Interviewer: The target is a bacterial GAF domain-containing protein: MATNRSNALPPQWGNLIENLNATDDNCGNPFFQQAISRLESLWKERVTNQNDKASGVLLSALGQALTVYSTTESVTKAFVHLLPEVLRVSQSPFGFLAEVRYSAPNKPYLYSHAVTDIYKPGFGLYDIVTDLQFHNLDTLNGAIMTGRRPVLTNDPPNDPRSGGLPFGHTGLEAYLGLPFLVDDDLVGATSLGDRSGGYSEREVELLAPLCEIGGLIIATHRNR

The starting design is a 64-residue minibinder: MTEKEKEIKKLRALMSFFYVPYGGYDLDDDDDDFDDDDEYDKIDRKKLKKIMKKLQEMIDELKQ

Modelled complex:
Amino acid sequence: MATNRSNALPPQWGNLIENLNATDDNCGNPFFQQAISRLESLWKERVTNQNDKASGVLLSALGQALTVYSTTESVTKAFVHLLPEVLRVSQSPFGFLAEVRYSAPNKPYLYSHAVTDIYKPGFGLYDIVTDLQFHNLDTLNGAIMTGRRPVLTNDPPNDPRSGGLPFGHTGLEAYLGLPFLVDDDLVGATSLGDRSGGYSEREVELLAPLCEIGGLIIATHRNR
Amino acid sequence: MTEKEKEIKKLRALMSFFYVPYGGYDLDDDDDDFDDDDEYDKIDRKKLKKIMKKLQEMIDELKQ
């Protein structure tokens, strides 16, 4: 007996399409429209055609982040909503989602929009890490900005990109940093830490949609 | 490993994830001789000290 097994579109795609058809300020934004188009194309490629369950979880989370951005016009709120799912699909205990800003033309820094579990009630870190910035280019976080390519190490204390600093990342056993590029502009980044068993190119490929659509959320906001 | 021990290990690794090395010294500031550290004006030392202090307090509370 044959079973009828067709992939249904995720529910949030209906909401995204509905928002696109409404008089939403983001409907005229080319970066927002590009993000929706890429989300749909990536779903077809990775979920419908390849049945990649981890990509399904990530792409659903990216759709929800686009919805949050559309309703709030806040990169921070979108990224705070997104980060837990990024940590879960990458099996990473730690991470952040950041925007790249410049204190001078050749001095980029990471402005953190979302940082790991510090937003939980009772932790007491929320007020302390608000507006957290990372300016030191001679670190693994800095290497994302200077190299503009993935930074992958499963031995962070001994990685030469840590800048030969006296204190490595003691206790950190794995690191993955990924740039968000939009039209060759470095607009954002993610850093992830301590995946059990380390990071590999598989996680880089898995998370490429985050880099694309996370960057487009930032670009949408900048073009509003 | 107990749940308490797992959380302490996570907090220590999180401290490392936030840490930005300063050329060999702790964040205690009892000397103005940080000329190399002036290149790192992009780091909020006061905020970093608060983060490390709070994370250490959480570790200490779990050990009680």

Designer: Every structure and outcome here comes from computer prediction, not from an assay.

Interviewer: What happens with asparagine in place of the binder's Phe17?

Designer: The mutant ranks lower than the starting design, which stays as the parent. The mutation trades an aromatic ring in the first helix for a small polar amide. Neither design settles into a reliable pose on the target, so contacts cannot explain the difference.

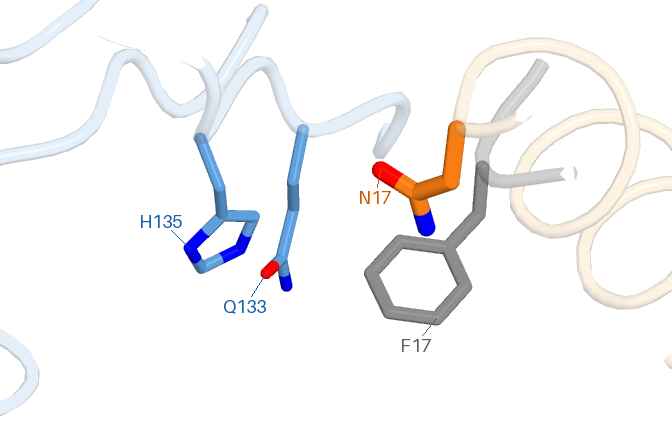
Asparagine in place of Phe17, with the old binder laid onto the new pose, shows the old side chain in gray, the new in orange and the target's Gln133 and His135 in blue. Throughout, dashed lines are the polar contacts of just the one model drawn; the description keeps to bonds found in a majority of the models.

Interviewer: What about leucine in place of Ala13, asparagine in place of Ser16, leucine in place of Phe17 and asparagine in place of Gly23?

Designer: This mutant is predicted to bind worse, so the parent stays. Three mutations lie in the first helix, and the one at 23 is in the loop after it. The placement remains uncertain, and no single mutation can be blamed.

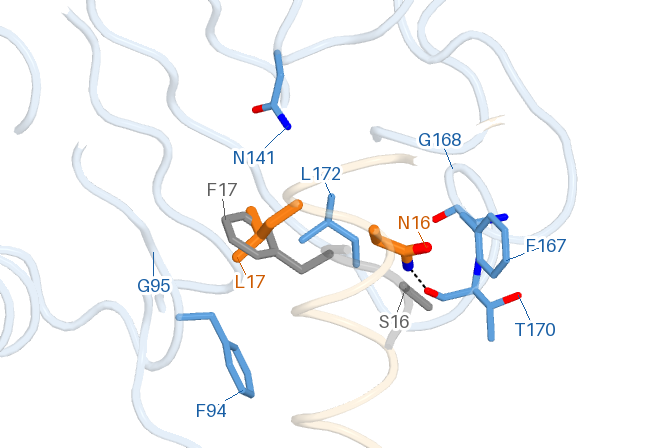
Leucine in place of Phe17 and asparagine in place of Ser16 appear with the target's Phe94, Gly95, Asn141, Phe167, Gly168, Thr170 and Leu172.

Interviewer: And tryptophan in place of Tyr40, in the second helix?

Designer: It ranks higher and becomes the parent. The binder now has a well-defined pose, with Trp40 lying against the target's Ser103 and His135. An aromatic ring is a reasonable partner for histidine, but tyrosine has one too, and without a reliable earlier pose the reason for the gain is unclear.

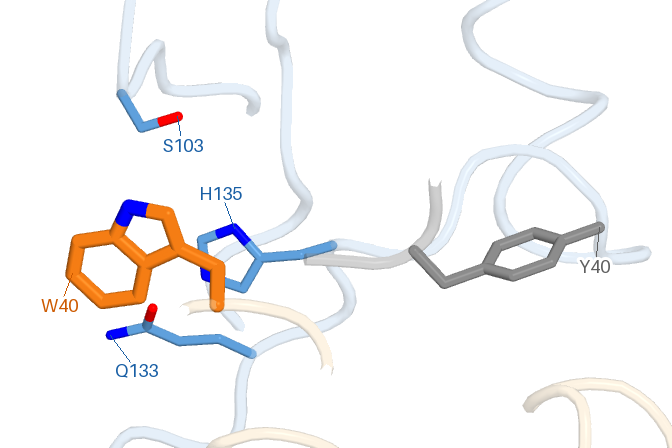
Tryptophan in place of Tyr40 is shown near the target's Ser103, Gln133 and His135, with the old binder laid onto the new pose.

Interviewer: Suppose that helix gets asparagine in place of Asp38 and proline in place of Asp44.

Designer: Predicted binding is worse, and both are dropped. In the parent, Asp38 forms a salt bridge with the target's Lys107, while Asp44 rests against the target's Phe134 and His135 and hydrogen bonds to the His135 backbone. The mutant has no dependable pose. Asparagine removes the charge, and proline cannot replace that hydrogen bond and tends to break helices, so either could be responsible.

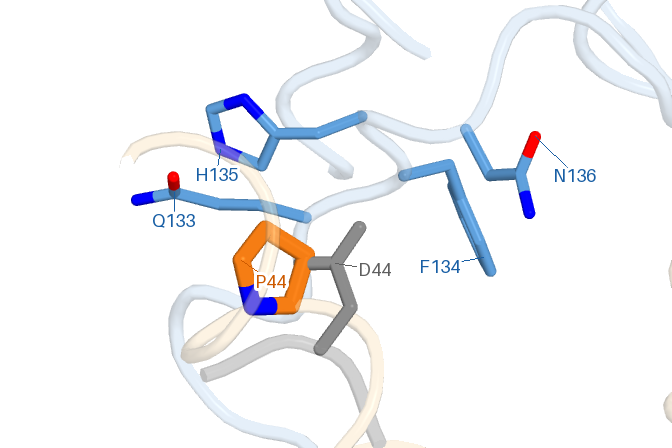
Proline in place of Asp44 is shown near the target's Gln133, Phe134, His135 and Asn136, with the mutant laid onto the parent's pose.

Interviewer: How about valine in place of Ser16 and leucine in place of Tyr22, both in the first helix?

Designer: The pair ranks lower and is not kept. Valine still touches the target's Gly171 and Leu172 but lacks serine's hydrogen bond to the Thr170 backbone. Leucine still meets the target's Phe134 but lacks tyrosine's bond to the Gln133 backbone. The binder's Phe17 and Val20 also lose contacts. Valine's branched shape or the missing tyrosine might unsettle this stretch, though the two effects cannot be separated.

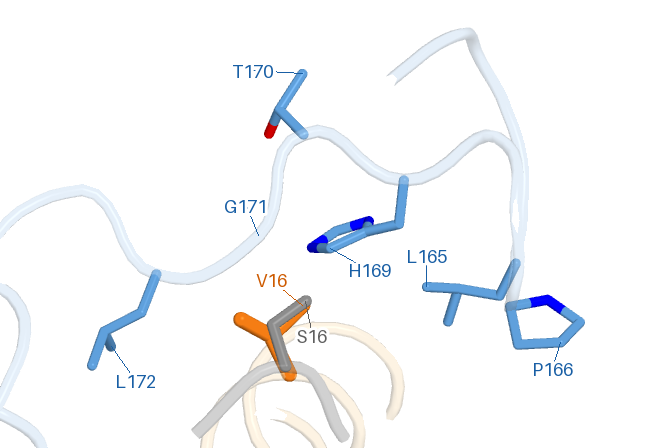
Valine in place of Ser16 appears beside the target's Leu165, Pro166, His169, Thr170, Gly171 and Leu172.

Interviewer: What does leucine in place of Pro21 do?

Designer: It is predicted to bind better, making it the new parent. Proline, late in the first helix, touches the target's Leu140, Leu172 and Tyr175, with backbone hydrogen bonds to Thr139 and Asn141. Leucine instead reaches the target's Phe96, Phe134 and Asn141. The binder's Val20 picks up the Leu140 contact and Tyr22 gains a backbone bond to the target's Asn136, although Val20 and Phe17 give up other contacts. The longer hydrophobic side chain probably suits those two target phenylalanines, and it may also ease the helix.

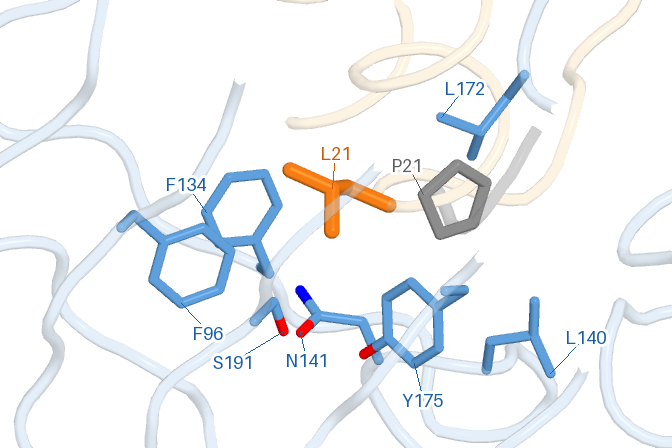
Leucine in place of Pro21 is drawn among the target's Phe96, Phe134, Leu140, Asn141, Leu172, Tyr175 and Ser191.

Interviewer: And phenylalanine in place of Tyr19, in the same helix?

Designer: The ranking is about the same, so the parent keeps its tyrosine. That residue leans on Leu165 and Pro166 in a target loop, whereas phenylalanine makes no lasting contact. This suggests that packing from position 19 contributes little.

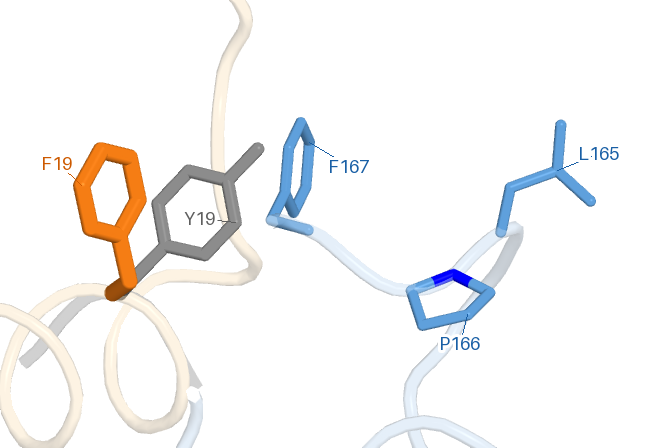
Phenylalanine in place of Tyr19 is shown with the target's Leu165, Pro166 and Phe167.

Interviewer: What about isoleucine in place of Leu55 and alanine in place of Glu61?

Designer: Predicted binding hardly changes, and neither is carried forward. Both sit in the second helix. Isoleucine preserves leucine's hydrophobic contact with the target's Leu125, and position 61 stays off the interface. The binder's Lys10 gains a contact with the target's Ile118, without evident benefit.

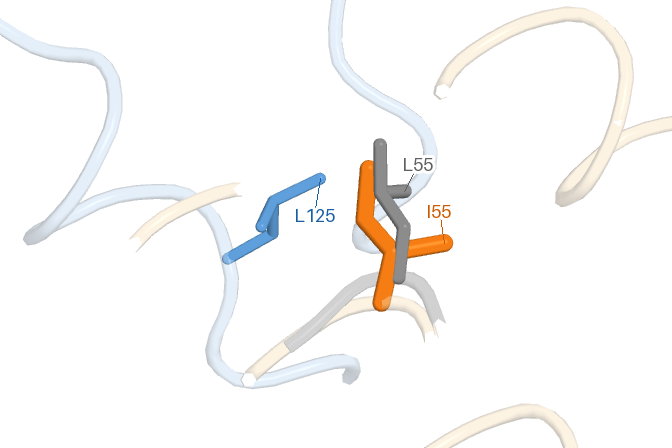
Isoleucine in place of Leu55 appears next to the target's Leu125.

Interviewer: Take asparagine in place of Glu7, tryptophan in place of Lys10, tryptophan in place of Phe18 and tyrosine in place of Leu55.

Designer: That mutant ranks far lower, and the parent stands. Glu7 has no regular target partner, but Lys10 lies against the target's Phe94, Phe18 against Val115, Val129 and Leu132, and Leu55 against Leu125. The mutant has no trustworthy pose. Enlarging three contact residues at once may overcrowd the interface, but none is tested alone.

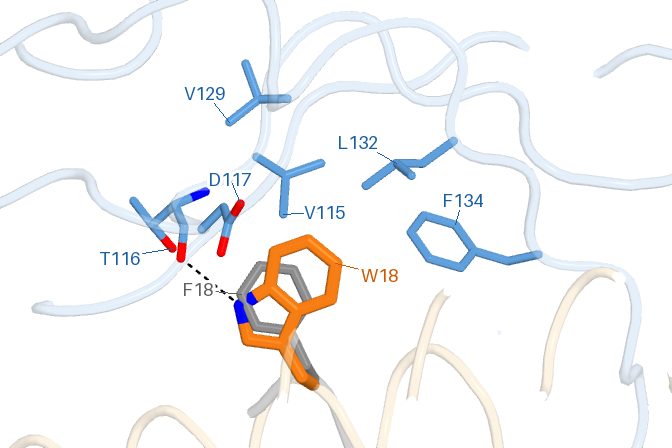
Tryptophan in place of Phe18 is shown with the target's Val115, Thr116, Asp117, Val129, Leu132 and Phe134.

Interviewer: How does the binder fare with asparagine in place of Gly24 and leucine in place of Ile43?

Designer: It is predicted to bind better, and both mutations enter the parent. In the binder's loop, glycine only grazes the target's Leu165, while asparagine has a side chain to lay against Gly164, Leu165 and Pro166. Position 43, in the second helix, makes no sustained contact either way. The binder's Val20 also gains the target's Tyr175, and Asp44 bonds to the target's Asn136 backbone. The added loop packing is a plausible cause, but leucine also favors helices more than isoleucine does, so the credit cannot be assigned.

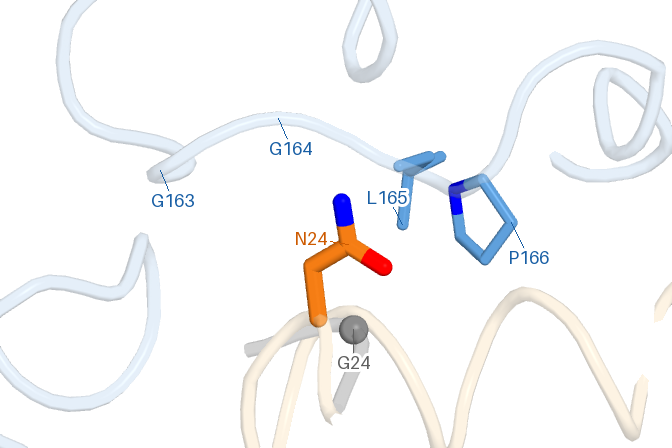
Asparagine in place of Gly24 is drawn beside the target's Gly163, Gly164, Leu165 and Pro166.

Interviewer: What about tyrosine in place of Leu14 and isoleucine in place of Phe17?

Designer: The mutant ranks lower and is set aside. Phe17 nestles against the target's Phe94, Gly95, Leu172, Ser191, Leu192 and Gly193, mostly strand residues, and isoleucine retains only Phe94. At 14, leucine's contacts with the target's Phe94 and Ile118 give way to tyrosine touching Thr116 and hydrogen bonding to Asp117. The binder's Lys10, Ser16 and Phe18 lose contacts too, while Met58 gains one. Glycines leave room for a flat ring, so losing Phe17 probably hurts. That fits the earlier asparagine and leucine mutants at 17, though Tyr14 may share the blame.

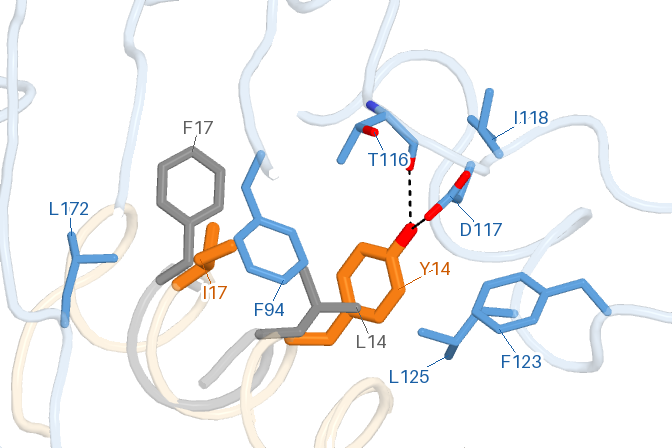
Isoleucine in place of Phe17 and tyrosine in place of Leu14 appear with the target's Phe94, Thr116, Asp117, Ile118, Phe123, Leu125 and Leu172.

Interviewer: What if tyrosine returns in place of Trp40?

Designer: It ranks about level with the parent, which keeps tryptophan. Tyrosine touches the same target residues, Ser103 and His135, although the binder's Asp44 loses its bond to the target's Asn136 backbone. Whatever tryptophan offers the starting design, either ring seems adequate in this background.

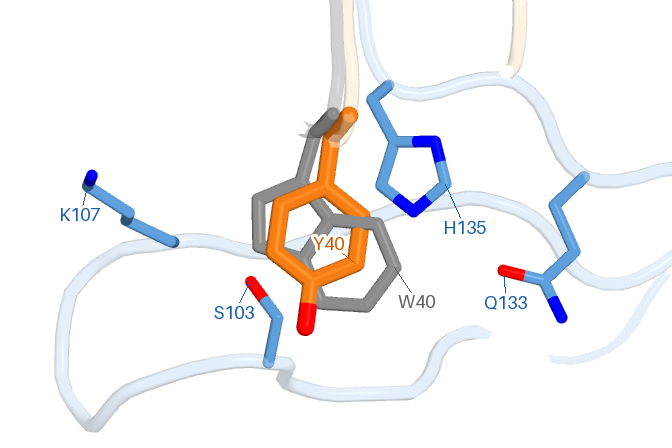
Tyrosine in place of Trp40 is shown with the target's Ser103, Lys107, Gln133 and His135.

Interviewer: And tyrosine in place of Trp40 together with tyrosine in place of Phe34?

Designer: Predicted binding is again much the same, so the parent stays. Tyr40 keeps the contacts with the target's Ser103 and His135. Position 34, in the binder's loop, has no steady partner with either ring, which may be why the added hydroxyl matters little.

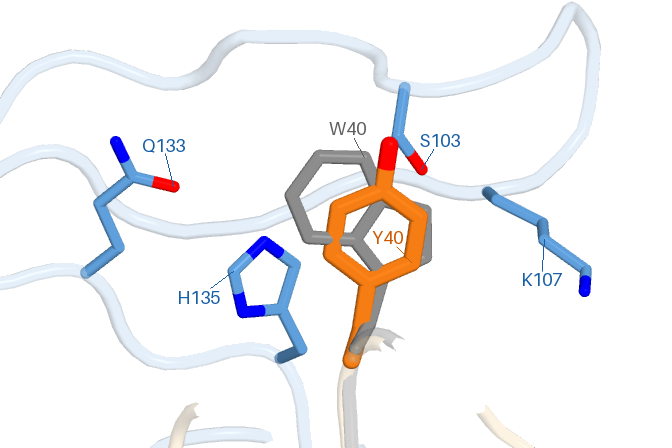
Tyrosine in place of Trp40, from the double mutant, appears near the target's Ser103, Lys107, Gln133 and His135.

Interviewer: What does alanine in place of Ser16 do?

Designer: It leaves the ranking essentially unchanged and is not adopted. In this parent, serine hydrogen bonds to the target's Gly171 backbone and touches Gly171 and Leu172. Alanine keeps the packing without the bond. The hydroxyl therefore looks dispensable, and its loss alone is unlikely to explain the earlier mutant with Val16 and Leu22.

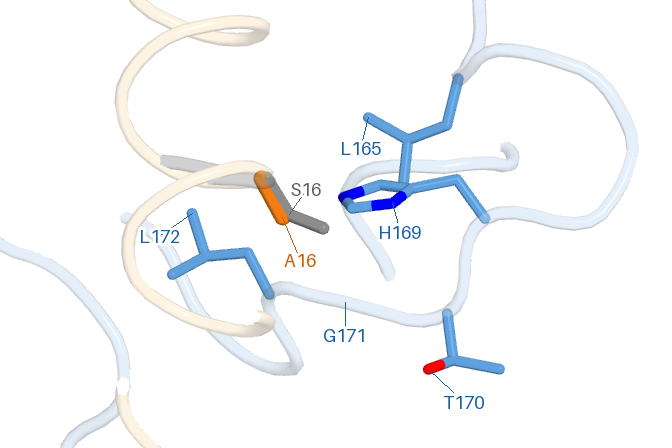
Alanine in place of Ser16 is drawn with the target's Leu165, His169, Thr170, Gly171 and Leu172.

Interviewer: How about arginine in place of Lys10, alanine in place of Ser16, arginine in place of Tyr19 and glutamine in place of Lys47?

Designer: This mutant ranks higher, and all four are kept. Arg10 holds the target's Phe94 but not Ile118, and Ala16 packs as serine does. Arg19 gives up tyrosine's contact with the target's Pro166 and only brushes Leu165 and Phe167. In the second helix, Lys47 touches the target's Ile128 and Leu132 and bonds to the Ile128 backbone, whereas glutamine touches Leu132 and Gln133 and bonds to the Gln133 backbone. The binder's Tyr22 regains its bond to that backbone, and Leu43 now touches the same glutamine. This gathering around the target's Gln133 may explain the gain, but only Ala16 is tested alone, and it is neutral.

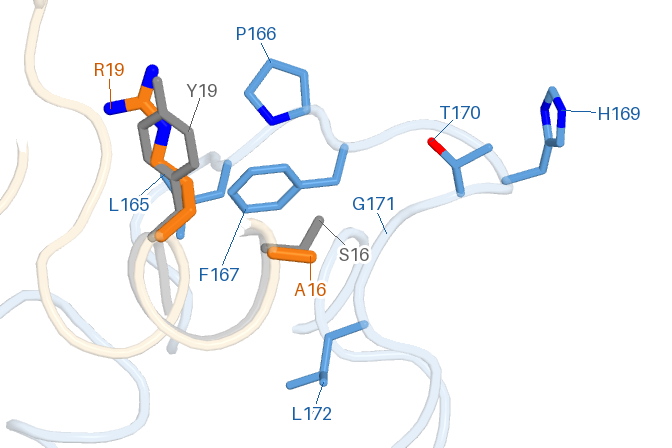
Alanine in place of Ser16 and arginine in place of Tyr19 appear with the target's Leu165, Pro166, Phe167, His169, Thr170, Gly171 and Leu172.

Interviewer: Which design is best overall?

Designer: That one, which ranks far higher than the start and has a confidently predicted interface. It carries the new residues Arg10, Ala16, Arg19, Leu21, Asn24, Trp40, Leu43 and Gln47.

Its sequence is: MTEKEKEIKRLRALMAFFRVLYGNYDLDDDDDDFDDDDEWDKLDRKQLKKIMKKLQEMIDELKQ

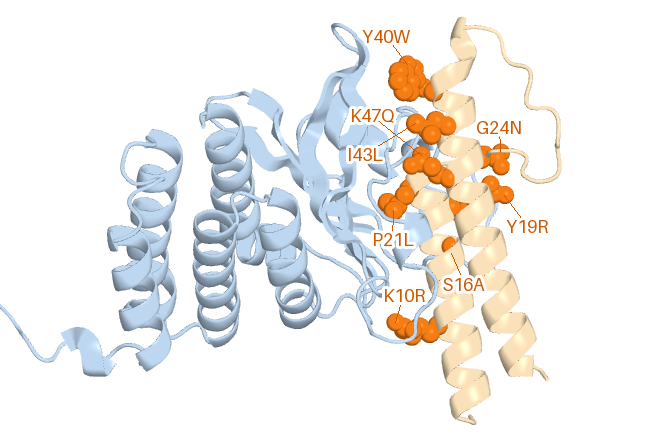
The whole final complex shows the target in pale blue and the binder in pale orange, with side chains that differ from the start as orange spheres.

Interviewer: What does this target want from a binder?

Designer: The predictions favor a largely hydrophobic face on the first helix. That means phenylalanine at 17 against the target's Phe94, Gly95 and Gly193, and leucine at 21 against its Phe96 and Phe134, supported by the binder's Leu14, Phe18 and Val20. Position 16 does well with a small side chain, while 19 is permissive. In the loop, Asn24 adds packing against the target's Leu165 and Pro166.

They also favor polar groups along the target's backbone from Gln133 to Asn136, supplied by the binder's Tyr22, Asp44 and Gln47. On the second helix, tryptophan or tyrosine at 40 suits the target's His135, and leucine or isoleucine at 55 suits its Leu125.

The clearest thing to avoid is removing the ring at 17. On weaker evidence from combined mutations, the predictions also argue against proline at 44, valine at 16 with leucine at 22, and bulkier aromatics at 10, 18 and 55 together.